The surface that this nanobody covers is a patchwork of strand and loop, where exposed hydrophobic side chains lie among charged and polar ones. It belongs to archaeal Gar1, a protein of the H/ACA RNA-protein complex.

The target's sequence was: MLVLGKVIRVTREGRLIVKARAVPKLGADVYDSAANLVGLVYDIIGPVSSPYVVVKVTSPRIRKPHYLLNRLLYATEVARRLRGVRR

The nanobody began as: QVKLEESGGGLVQAGGSLRLSCAASGSVSRIATIGWFRQAPGKEREFVADINWVFGPTYYADSVKGRFTIYRDNYKNTVYLQMNSLKPEDTAVYYCNALIRGSEASYWGQGTQVTVSS

Predicted structure:
């Protein structure tokens, strides 16, 4: 797994905005520091020199993902095949 | 692609115990997490406990810590919820959920009723 970066914002839709330390593949699985699946890489936005990653939260335990603010997230280096992943 | 079958619910007196089972079948190789949620009449579904399928850490809602234990059978695709010191407020339909790697969706069982009488 690669270190994705810190969560800097939660959107109104409940998605996580991560200031990227590394650029993942779309649809890569995203984990917290305890190796629990949080969700997947939904989009990559911003300029090439300072990218941000949009994470879609898929874990039903995570009802209010704001507790993840300022936490590091981790992504798989190889994207899984996904339905509904958008850029 | 994953089917979940809950069992073990029933009627029990306060202070008693029950063990719930969640049997997973189908495309089980992608399961990341199996957990239990519950819903009482007129309330939102709430988290009870889950277990990381690959690495093994467990998590509990504060309301059940010390009373409930979640564990996996290593030889079966089955997760158990041991519920001890049951209280009337534990009365609910208990649902199993499987969170799948590489998917935007998870899978839910049909639910099993747990009723705790005072």
């Amino acid at each position: 797994m690669l270190v994705l970066g810190k969560v800097i914002r939660v959107t109104r839709e409940g998605r996580l905005i991560v200031k990227a330390r590394a650029v993942p593949k779309l649809g890569a699985d995203v984990y917290d520091s305890a190796a629990n699946l949080v969700g997947l890489v939904y989009d990559i936005i911003g300029p090439v020199s300072s990218p941000y990653v949009v994470v879609k939260v898929t874990s039903p335990r995570i009802r209010k993902p704001h507790y993840l603010l300022n936490r590091l997230l981790y992504a798989t280096e190889v994207a899984r095949r996904l339905r509904g992943v958008r850029r | 692609q994953v089917k979940l079958e809950e069992s073990g619910g029933g009627l029990v007196q306060a202070g008693g115990s029950l063990r719930l089972s969640c049997a997973a079948s189908g495309s089980v190789s992608r399961i990341a997490t199996i957990g239990w949620f519950r819903q009482a009449p007129g309330k939102e579904r709430e988290f009870v406990a889950d277990i990381n399928w690959v690495f093994g850490p467990t998590y509990y809602a504060d309301s059940v810590k010390g009373r409930f234990t979640i564990y996996r059978d290593n030889y079966k695709n089955t997760v158990y919820l041991q519920m001890n010191s049951l209280k009337p407020e534990d009365t609910a339909v208990y649902y199993c959920n499987a969170l799948i790697r590489g998917s935007e969706a998870s899978y839910w069982g049909q639910g099993t009723q747990v009723t705790v009488s005072s």

Every structure and every effect on binding described here was predicted by computer, and none was measured. Residues are numbered sequentially along each chain, without an antibody numbering scheme. Each variant was built on the running best, initially the starting design, and compared with it.

The first variant made three changes in the binder's CDR2: aspartate 50 to isoleucine, asparagine 52 to arginine and phenylalanine 55 to tyrosine. Asp50 had formed a salt bridge with the target's Arg61, Asn52 had hydrogen-bonded to its Asn36 and Ala35 backbone, and Phe55 had rested against Ala35. The predicted effect was strongly negative, and the variant could not be placed reliably. Removing an acid and adding a base near Arg61 may have been costly.

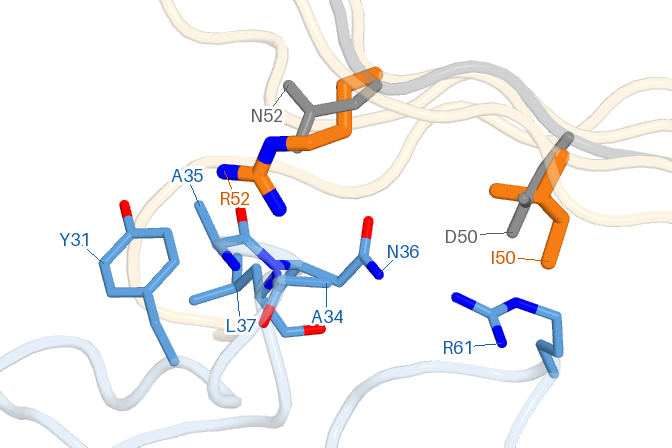
Asparagine 52 to arginine and aspartate 50 to isoleucine, overlaid on the earlier pose near Ala35, Asn36 and Arg61, with old side chains gray, new ones orange and target residues blue. Each close-up shows one of several predicted models, with close polar atoms joined by dashes; the text counts only contacts that most of the models share.

Next came asparagine 52 to serine and, in CDR3, asparagine 97 to valine and glycine 102 to tyrosine. Besides Asn52's hydrogen bonds, this involved Asn97's slight contact with the target's Pro60 and Gly102's backbone hydrogen bond to its Asp29. The variant scored far below the start, with no dependable binding geometry. Serine may have been too short to reach, or tyrosine too bulky for the glycine's place.

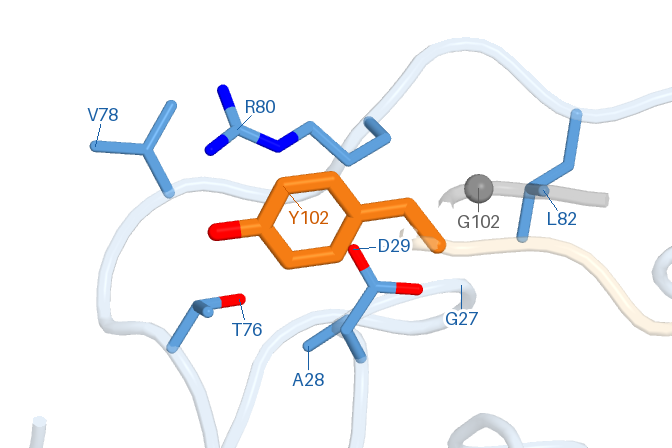
Glycine 102 to tyrosine, overlaid on the earlier pose near the target's Asp29, Arg80 and Leu82.

Valine 28 to threonine altered a CDR1 residue that had no lasting contact with Gar1. It was predicted to diminish binding. Threonine stayed clear of the target too, while the binder's Asp50 lost its close packing against the target's Arg61. The contacts did not explain this distant effect.

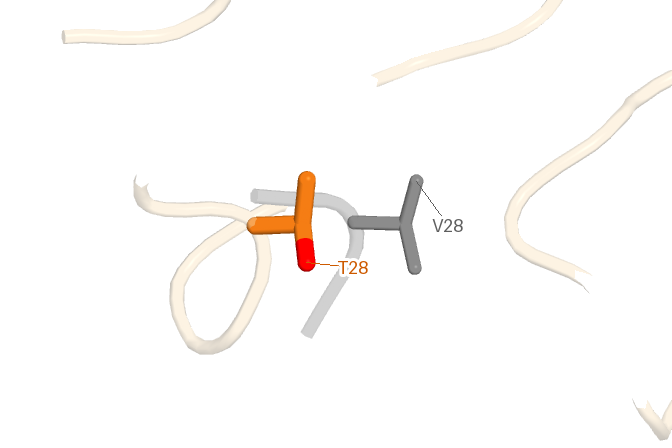
Valine 28 to threonine, with no target residue near enough to draw.

Another variant combined tyrosine 59 to leucine in CDR2 with arginine 101 to lysine and glycine 102 to isoleucine. Tyr59 had lain against the target's Asn36 and Arg61, hydrogen-bonding to the former; Arg101 had sat near its similarly charged Arg80, and Gly102 had bonded to Asp29. The set was predicted to be highly deleterious, leaving the pose uncertain. Leucine lacks tyrosine's hydrogen-bonding hydroxyl, which was one possible cause.

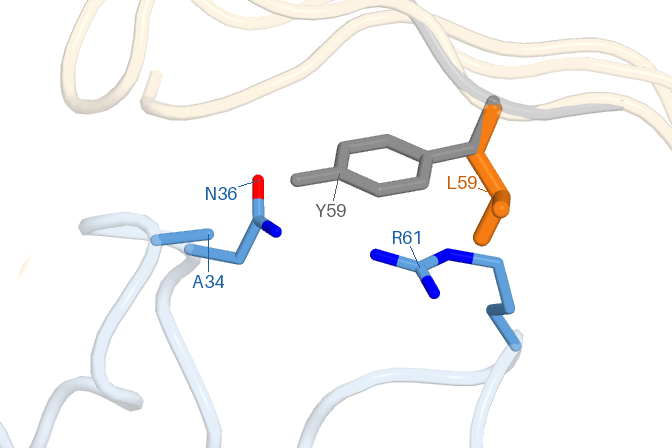
Tyrosine 59 to leucine, overlaid on the earlier pose beside the target's Ala34, Asn36 and Arg61.

Leucine 99 to phenylalanine enlarged a CDR3 side chain that nestled against the target's Leu37, Thr58 and Ser59. This variant scored far below the running best, and no trustworthy complex emerged. Both residues are hydrophobic, so the likely trouble was shape: a rigid ring where a branched chain had fitted.

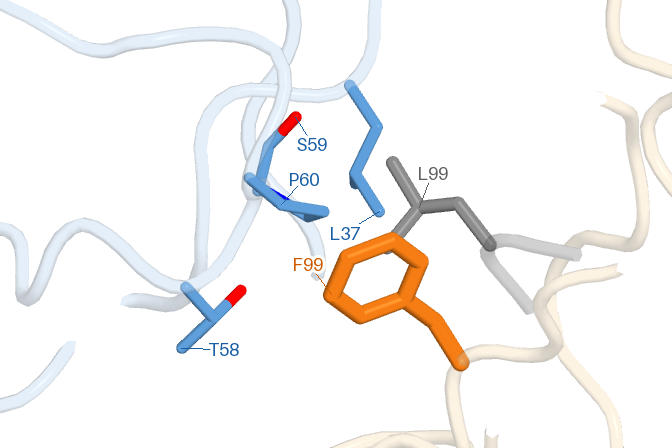
Leucine 99 to phenylalanine, among the target's Leu37, Thr58, Ser59 and Pro60.

Phenylalanine 55 to threonine and proline 57 to arginine, both in CDR2, came with glycine 102 to aspartate. Phe55 had covered the target's Ala35, Pro57 had no regular partner, and Gly102 had bonded to Asp29. Binding was predicted to diminish sharply, and the binder's placement was unresolved. A new acid beside the target's Asp29 might have been repelled, though it was not tested separately.

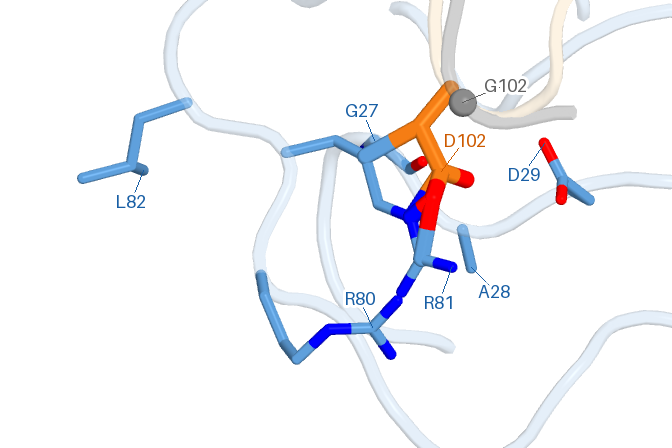
Glycine 102 to aspartate, near the target's Asp29, Arg80 and Arg81.

Arginine 101 to lysine was then tried alone, keeping a positive charge near the target's Arg80. It was predicted to be severely damaging and gave no credible pose. The contacts offered no clear reason, but this change could by itself have accounted for the result of the earlier trio containing it.

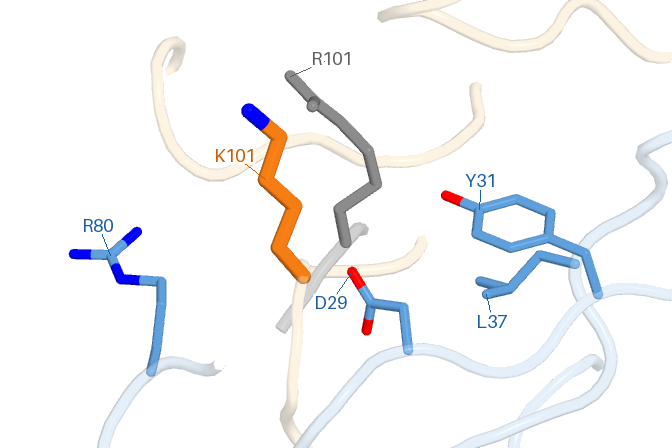
Arginine 101 to lysine, with the target's Asp29, Tyr31, Leu37 and Arg80.

Isoleucine 100 to valine trimmed a CDR3 residue that only grazed the target's Leu37. It was predicted to boost binding, and the variant became the running best. Valine still just brushed Leu37, but the binder's Asn97 now pressed against the target's Pro60, and its Arg101 against Asp29. Perhaps the smaller side chain let the loop settle more closely.

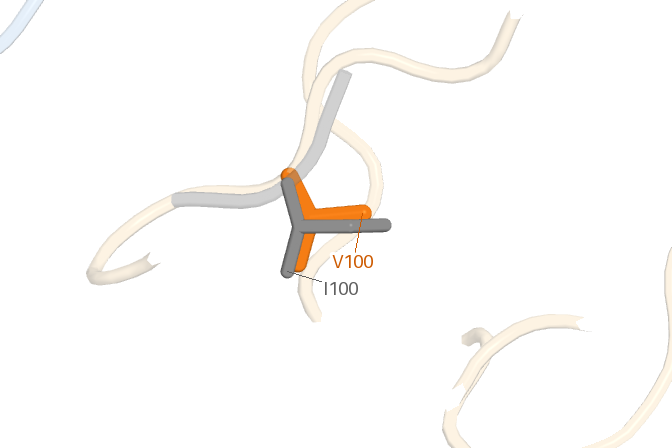
Isoleucine 100 to valine, shown without target residues because none lies close enough.

With Val100 in place, leucine 99 to valine shortened the side chain that met the target's Leu37, Thr58 and Ser59. The predicted effect was strongly negative. Valine kept Leu37 and touched Pro60, but lost Thr58 and Ser59. Taken with phenylalanine, this suggested a site closely matched to leucine's length and shape.

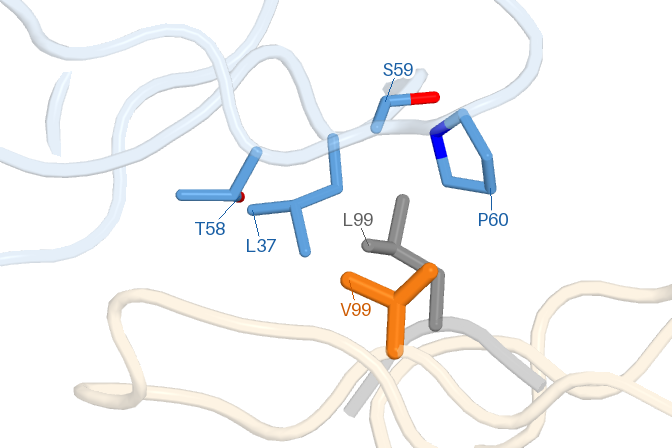
Leucine 99 to valine, beside the target's Leu37, Thr58, Ser59 and Pro60.

Alanine 32 to isoleucine in CDR1 was combined with glutamate 104 to serine and serine 106 to glutamine in CDR3. Ala32 had sat against the target's Leu37, Glu104 had lain along Leu40 and formed a salt bridge with Lys56, and Ser106 had skimmed Thr58 and Pro60. The variant scored far below the running best, with its pose in doubt. Losing the charge pair and crowding Leu37 were both plausible causes.

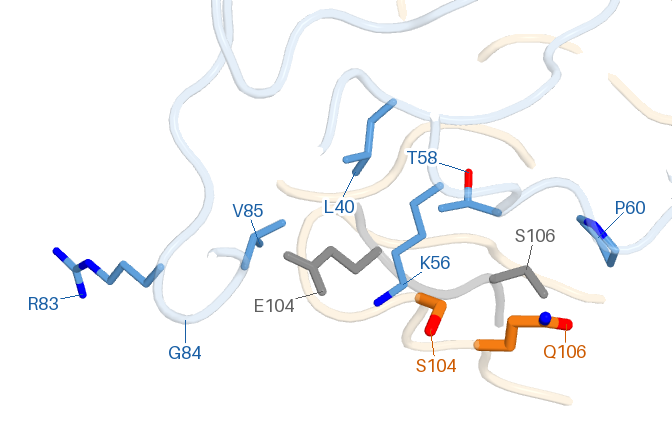
Glutamate 104 to serine and serine 106 to glutamine, near the target's Leu40, Lys56, Thr58 and Pro60.

Alanine 32 to isoleucine returned, now with valine 54 to isoleucine and phenylalanine 55 to leucine in CDR2. Ala32 and Phe55 had met the target's Leu37 and Ala35 respectively, while Val54 had no persistent contact. The combination was predicted to be very damaging, and no convincing arrangement was found. Suspicion fell on extra bulk at position 32, without proof.

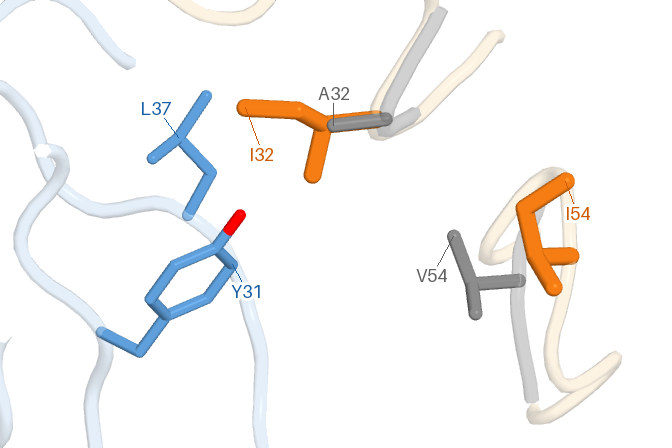
Alanine 32 to isoleucine and valine 54 to isoleucine, overlaid on the earlier pose near the target's Tyr31 and Leu37.

Three consecutive CDR3 residues changed together: valine 100 to methionine, arginine 101 to leucine and glycine 102 to proline. The first had brushed the target's Leu37, and the other two had engaged Asp29. A large loss of binding was predicted, with no reliable pose. Proline restricts the backbone and has no amide hydrogen, so it may have broken the bond to Asp29.

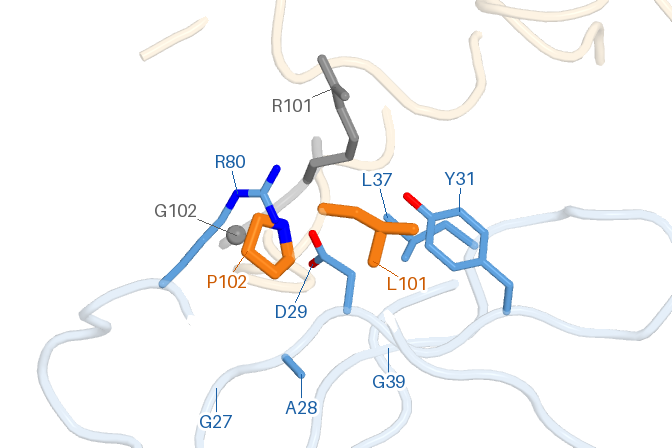
Arginine 101 to leucine and glycine 102 to proline, overlaid on the earlier pose by the target's Asp29, Tyr31 and Arg80.

Aspartate 50 to phenylalanine was joined by alanine 105 to leucine and serine 106 to tyrosine in CDR3. Asp50 had paired with the target's Arg61; the other two had lightly touched Thr58, and Ser106 also Pro60. The variant scored far below the running best and could not be positioned with confidence. It removed a salt bridge and added bulk, and either might have been responsible.

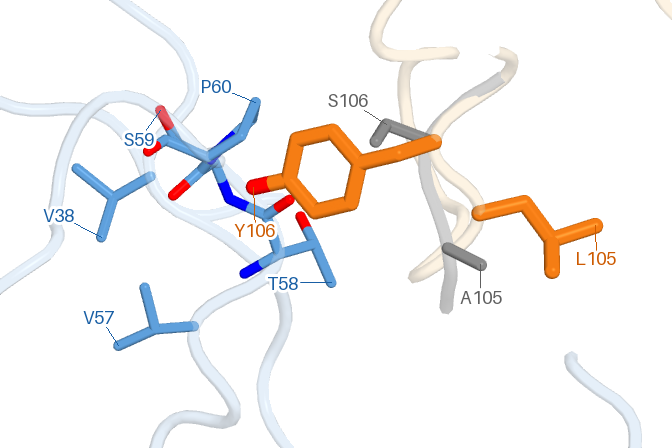
Serine 106 to tyrosine and alanine 105 to leucine, overlaid on the earlier pose near the target's Thr58, Ser59 and Pro60.

Then came phenylalanine 55 to leucine, threonine 58 to lysine in CDR2, and alanine 105 to serine. Phe55 had leaned on the target's Ala35, the binder's Thr58 had no regular partner, and Ala105 had grazed the target's Thr58. Together they were predicted to be beneficial, and all were carried forward. Leu55 touched Ala35 only lightly, Lys58 found no partner, and Ser105 kept its predecessor's slight contact. These contacts did not explain the gain, but the ring at position 55 appeared dispensable.

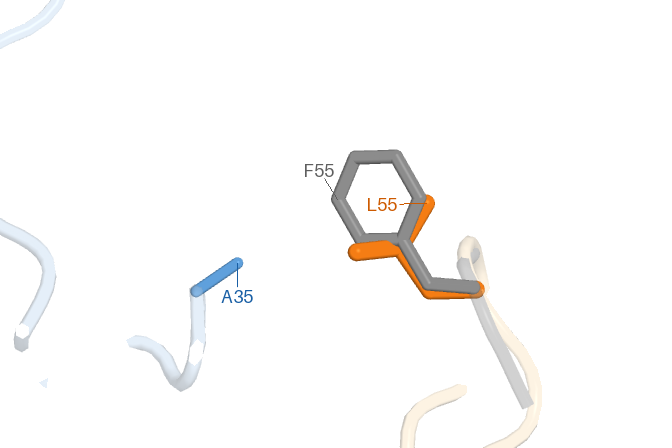
Phenylalanine 55 to leucine, next to the target's Ala35.

The next variant carried isoleucine 34 to methionine in CDR1, proline 57 to asparagine and arginine 101 to alanine. Only Arg101 had consistently touched the target, at Asp29. This variant scored above the running best and replaced it. Met34 made no lasting contact, Asn57 brushed the target's Ala34, and Ala101 skimmed Asp29, Tyr31 and Leu37. Removing a positive charge near the target's Arg80 may have helped, as may a small side chain, but no change was isolated.

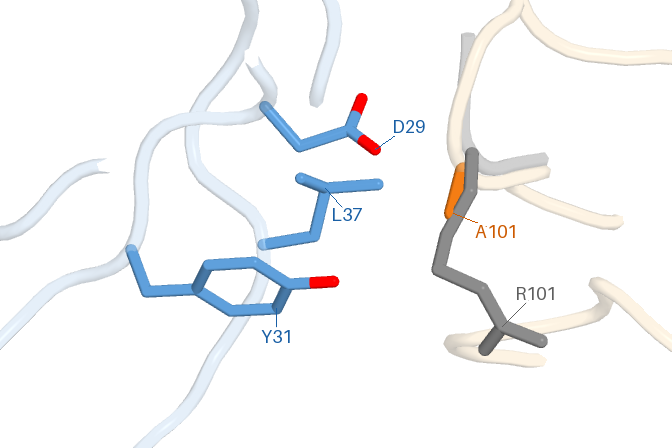
Arginine 101 to alanine, with the target's Asp29, Tyr31 and Leu37.

Arginine 30 to proline in CDR1 accompanied alanine 32 to isoleucine and glutamate 104 to serine. Arg30 had lain against the target's Arg80, and Ala32 against Leu37. Glu104 by now bridged to Lys56, hydrogen-bonded to the Val85 backbone and contacted Leu40, Leu82, Gly84 and Val85. The predicted effect was strongly negative. Pro30 lost touch with the target, Ile32 only brushed Asp29, Leu37 and Arg80, and Ser104 retained just Lys56, through packing and a hydrogen bond.

The binder also shifted. Its Asn52 and Tyr59 traded their hydrogen bonds for ones to the target's Tyr31 and Ala34 backbone respectively, and its Leu55 met Tyr31. These new contacts apparently could not replace the old network.

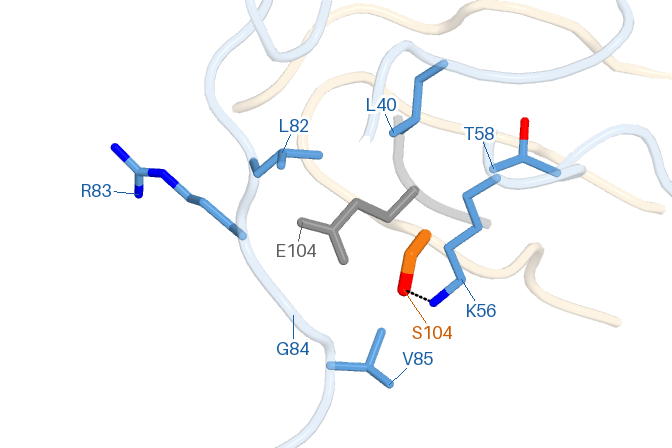
Glutamate 104 to serine, among the target's Leu40, Lys56, Leu82 and Val85.

Valine 28 to threonine, leucine 99 to valine and glutamate 104 to serine were also tried together. Val28 had stood apart from the target, Leu99 had met its Leu37, Thr58 and Ser59, and Glu104 had spanned Lys56 and the loop around Val85. They were predicted to be highly deleterious. Thr28 remained apart, Val99 exchanged Thr58 for Pro60, and Ser104 held only a backbone hydrogen bond with Lys56. The binder's Asn97 gained contact with Pro60, which presumably could not offset two shortened interface side chains.

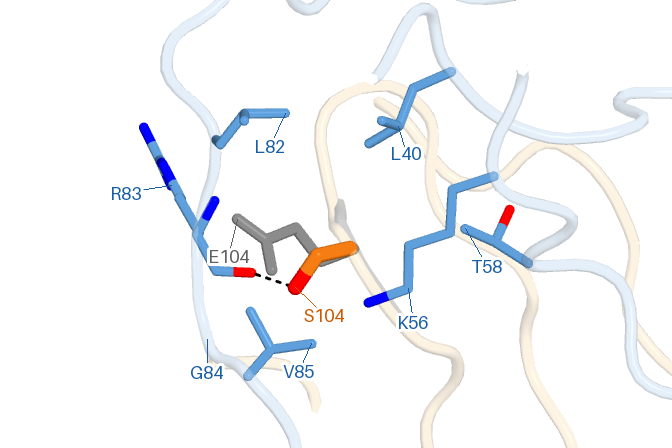
Glutamate 104 to serine in this combination, near the target's Leu40, Lys56 and Val85.

Asparagine 57 to tyrosine came with tyrosine 59 to arginine and leucine 99 to proline. Asn57 had grazed the target's Ala34, Tyr59 had engaged Asn36 and Arg61, and Leu99 had fitted against Leu37, Thr58 and Ser59. The variant scored far below the running best, without a dependable pose. Arginine may have been repelled by Arg61, and proline probably could not fill leucine's place.

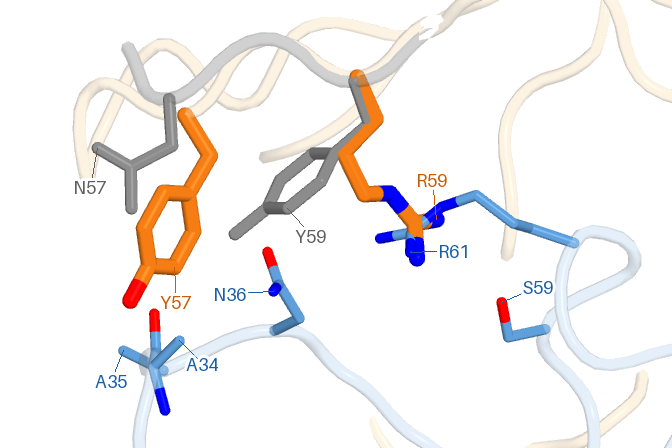
Tyrosine 59 to arginine and asparagine 57 to tyrosine, overlaid on the earlier pose near the target's Ala34, Asn36 and Arg61.

The best design overall was therefore the variant that introduced Met34, Asn57 and Ala101, on top of Leu55, Lys58, Val100 and Ser105. It scored far above the start, and its interface was predicted with confidence.

Its sequence was: QVKLEESGGGLVQAGGSLRLSCAASGSVSRIATMGWFRQAPGKEREFVADINWVLGNKYYADSVKGRFTIYRDNYKNTVYLQMNSLKPEDTAVYYCNALVAGSESSYWGQGTQVTVSS

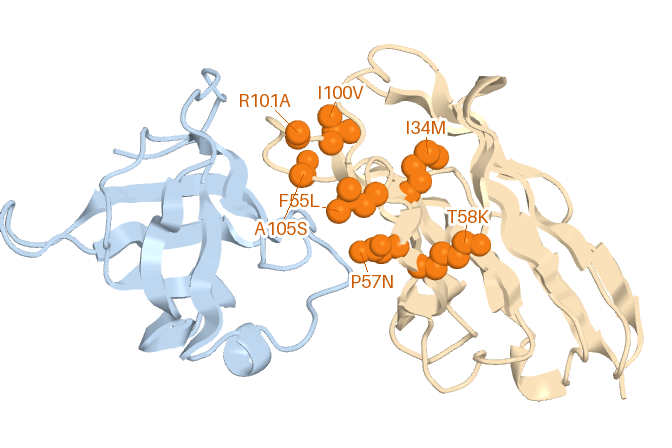
The final complex, with the target pale blue, the binder pale orange and side chains that differ from the start as orange spheres.

What the predictions favored against Gar1 was a preserved core with modest adjustments around it. Binder position 99 needed leucine against the target's Leu37, Thr58 and Ser59, since both a larger and a smaller residue did much worse alone. Acids suited the target's basic residues: Asp50 faced Arg61, Glu104 faced Lys56, and the framework's Glu44 faced Arg63. The binder's Asn52 and Tyr59 supplied hydrogen bonds around the target's Asn36, and Gly102 offered its backbone to Asp29. The framework aromatics Phe37, Phe47 and Trp108, never varied, covered the target's Pro60 and Arg61.

Small side chains were favored at binder positions 32, 100 and 101, near the target's Leu37. The predictions argued against lysine at 101, threonine at 28, isoleucine at 32, and replacing Asp50, Asn52, Tyr59, Gly102 or Glu104, although only the first two of these warnings rested on single changes.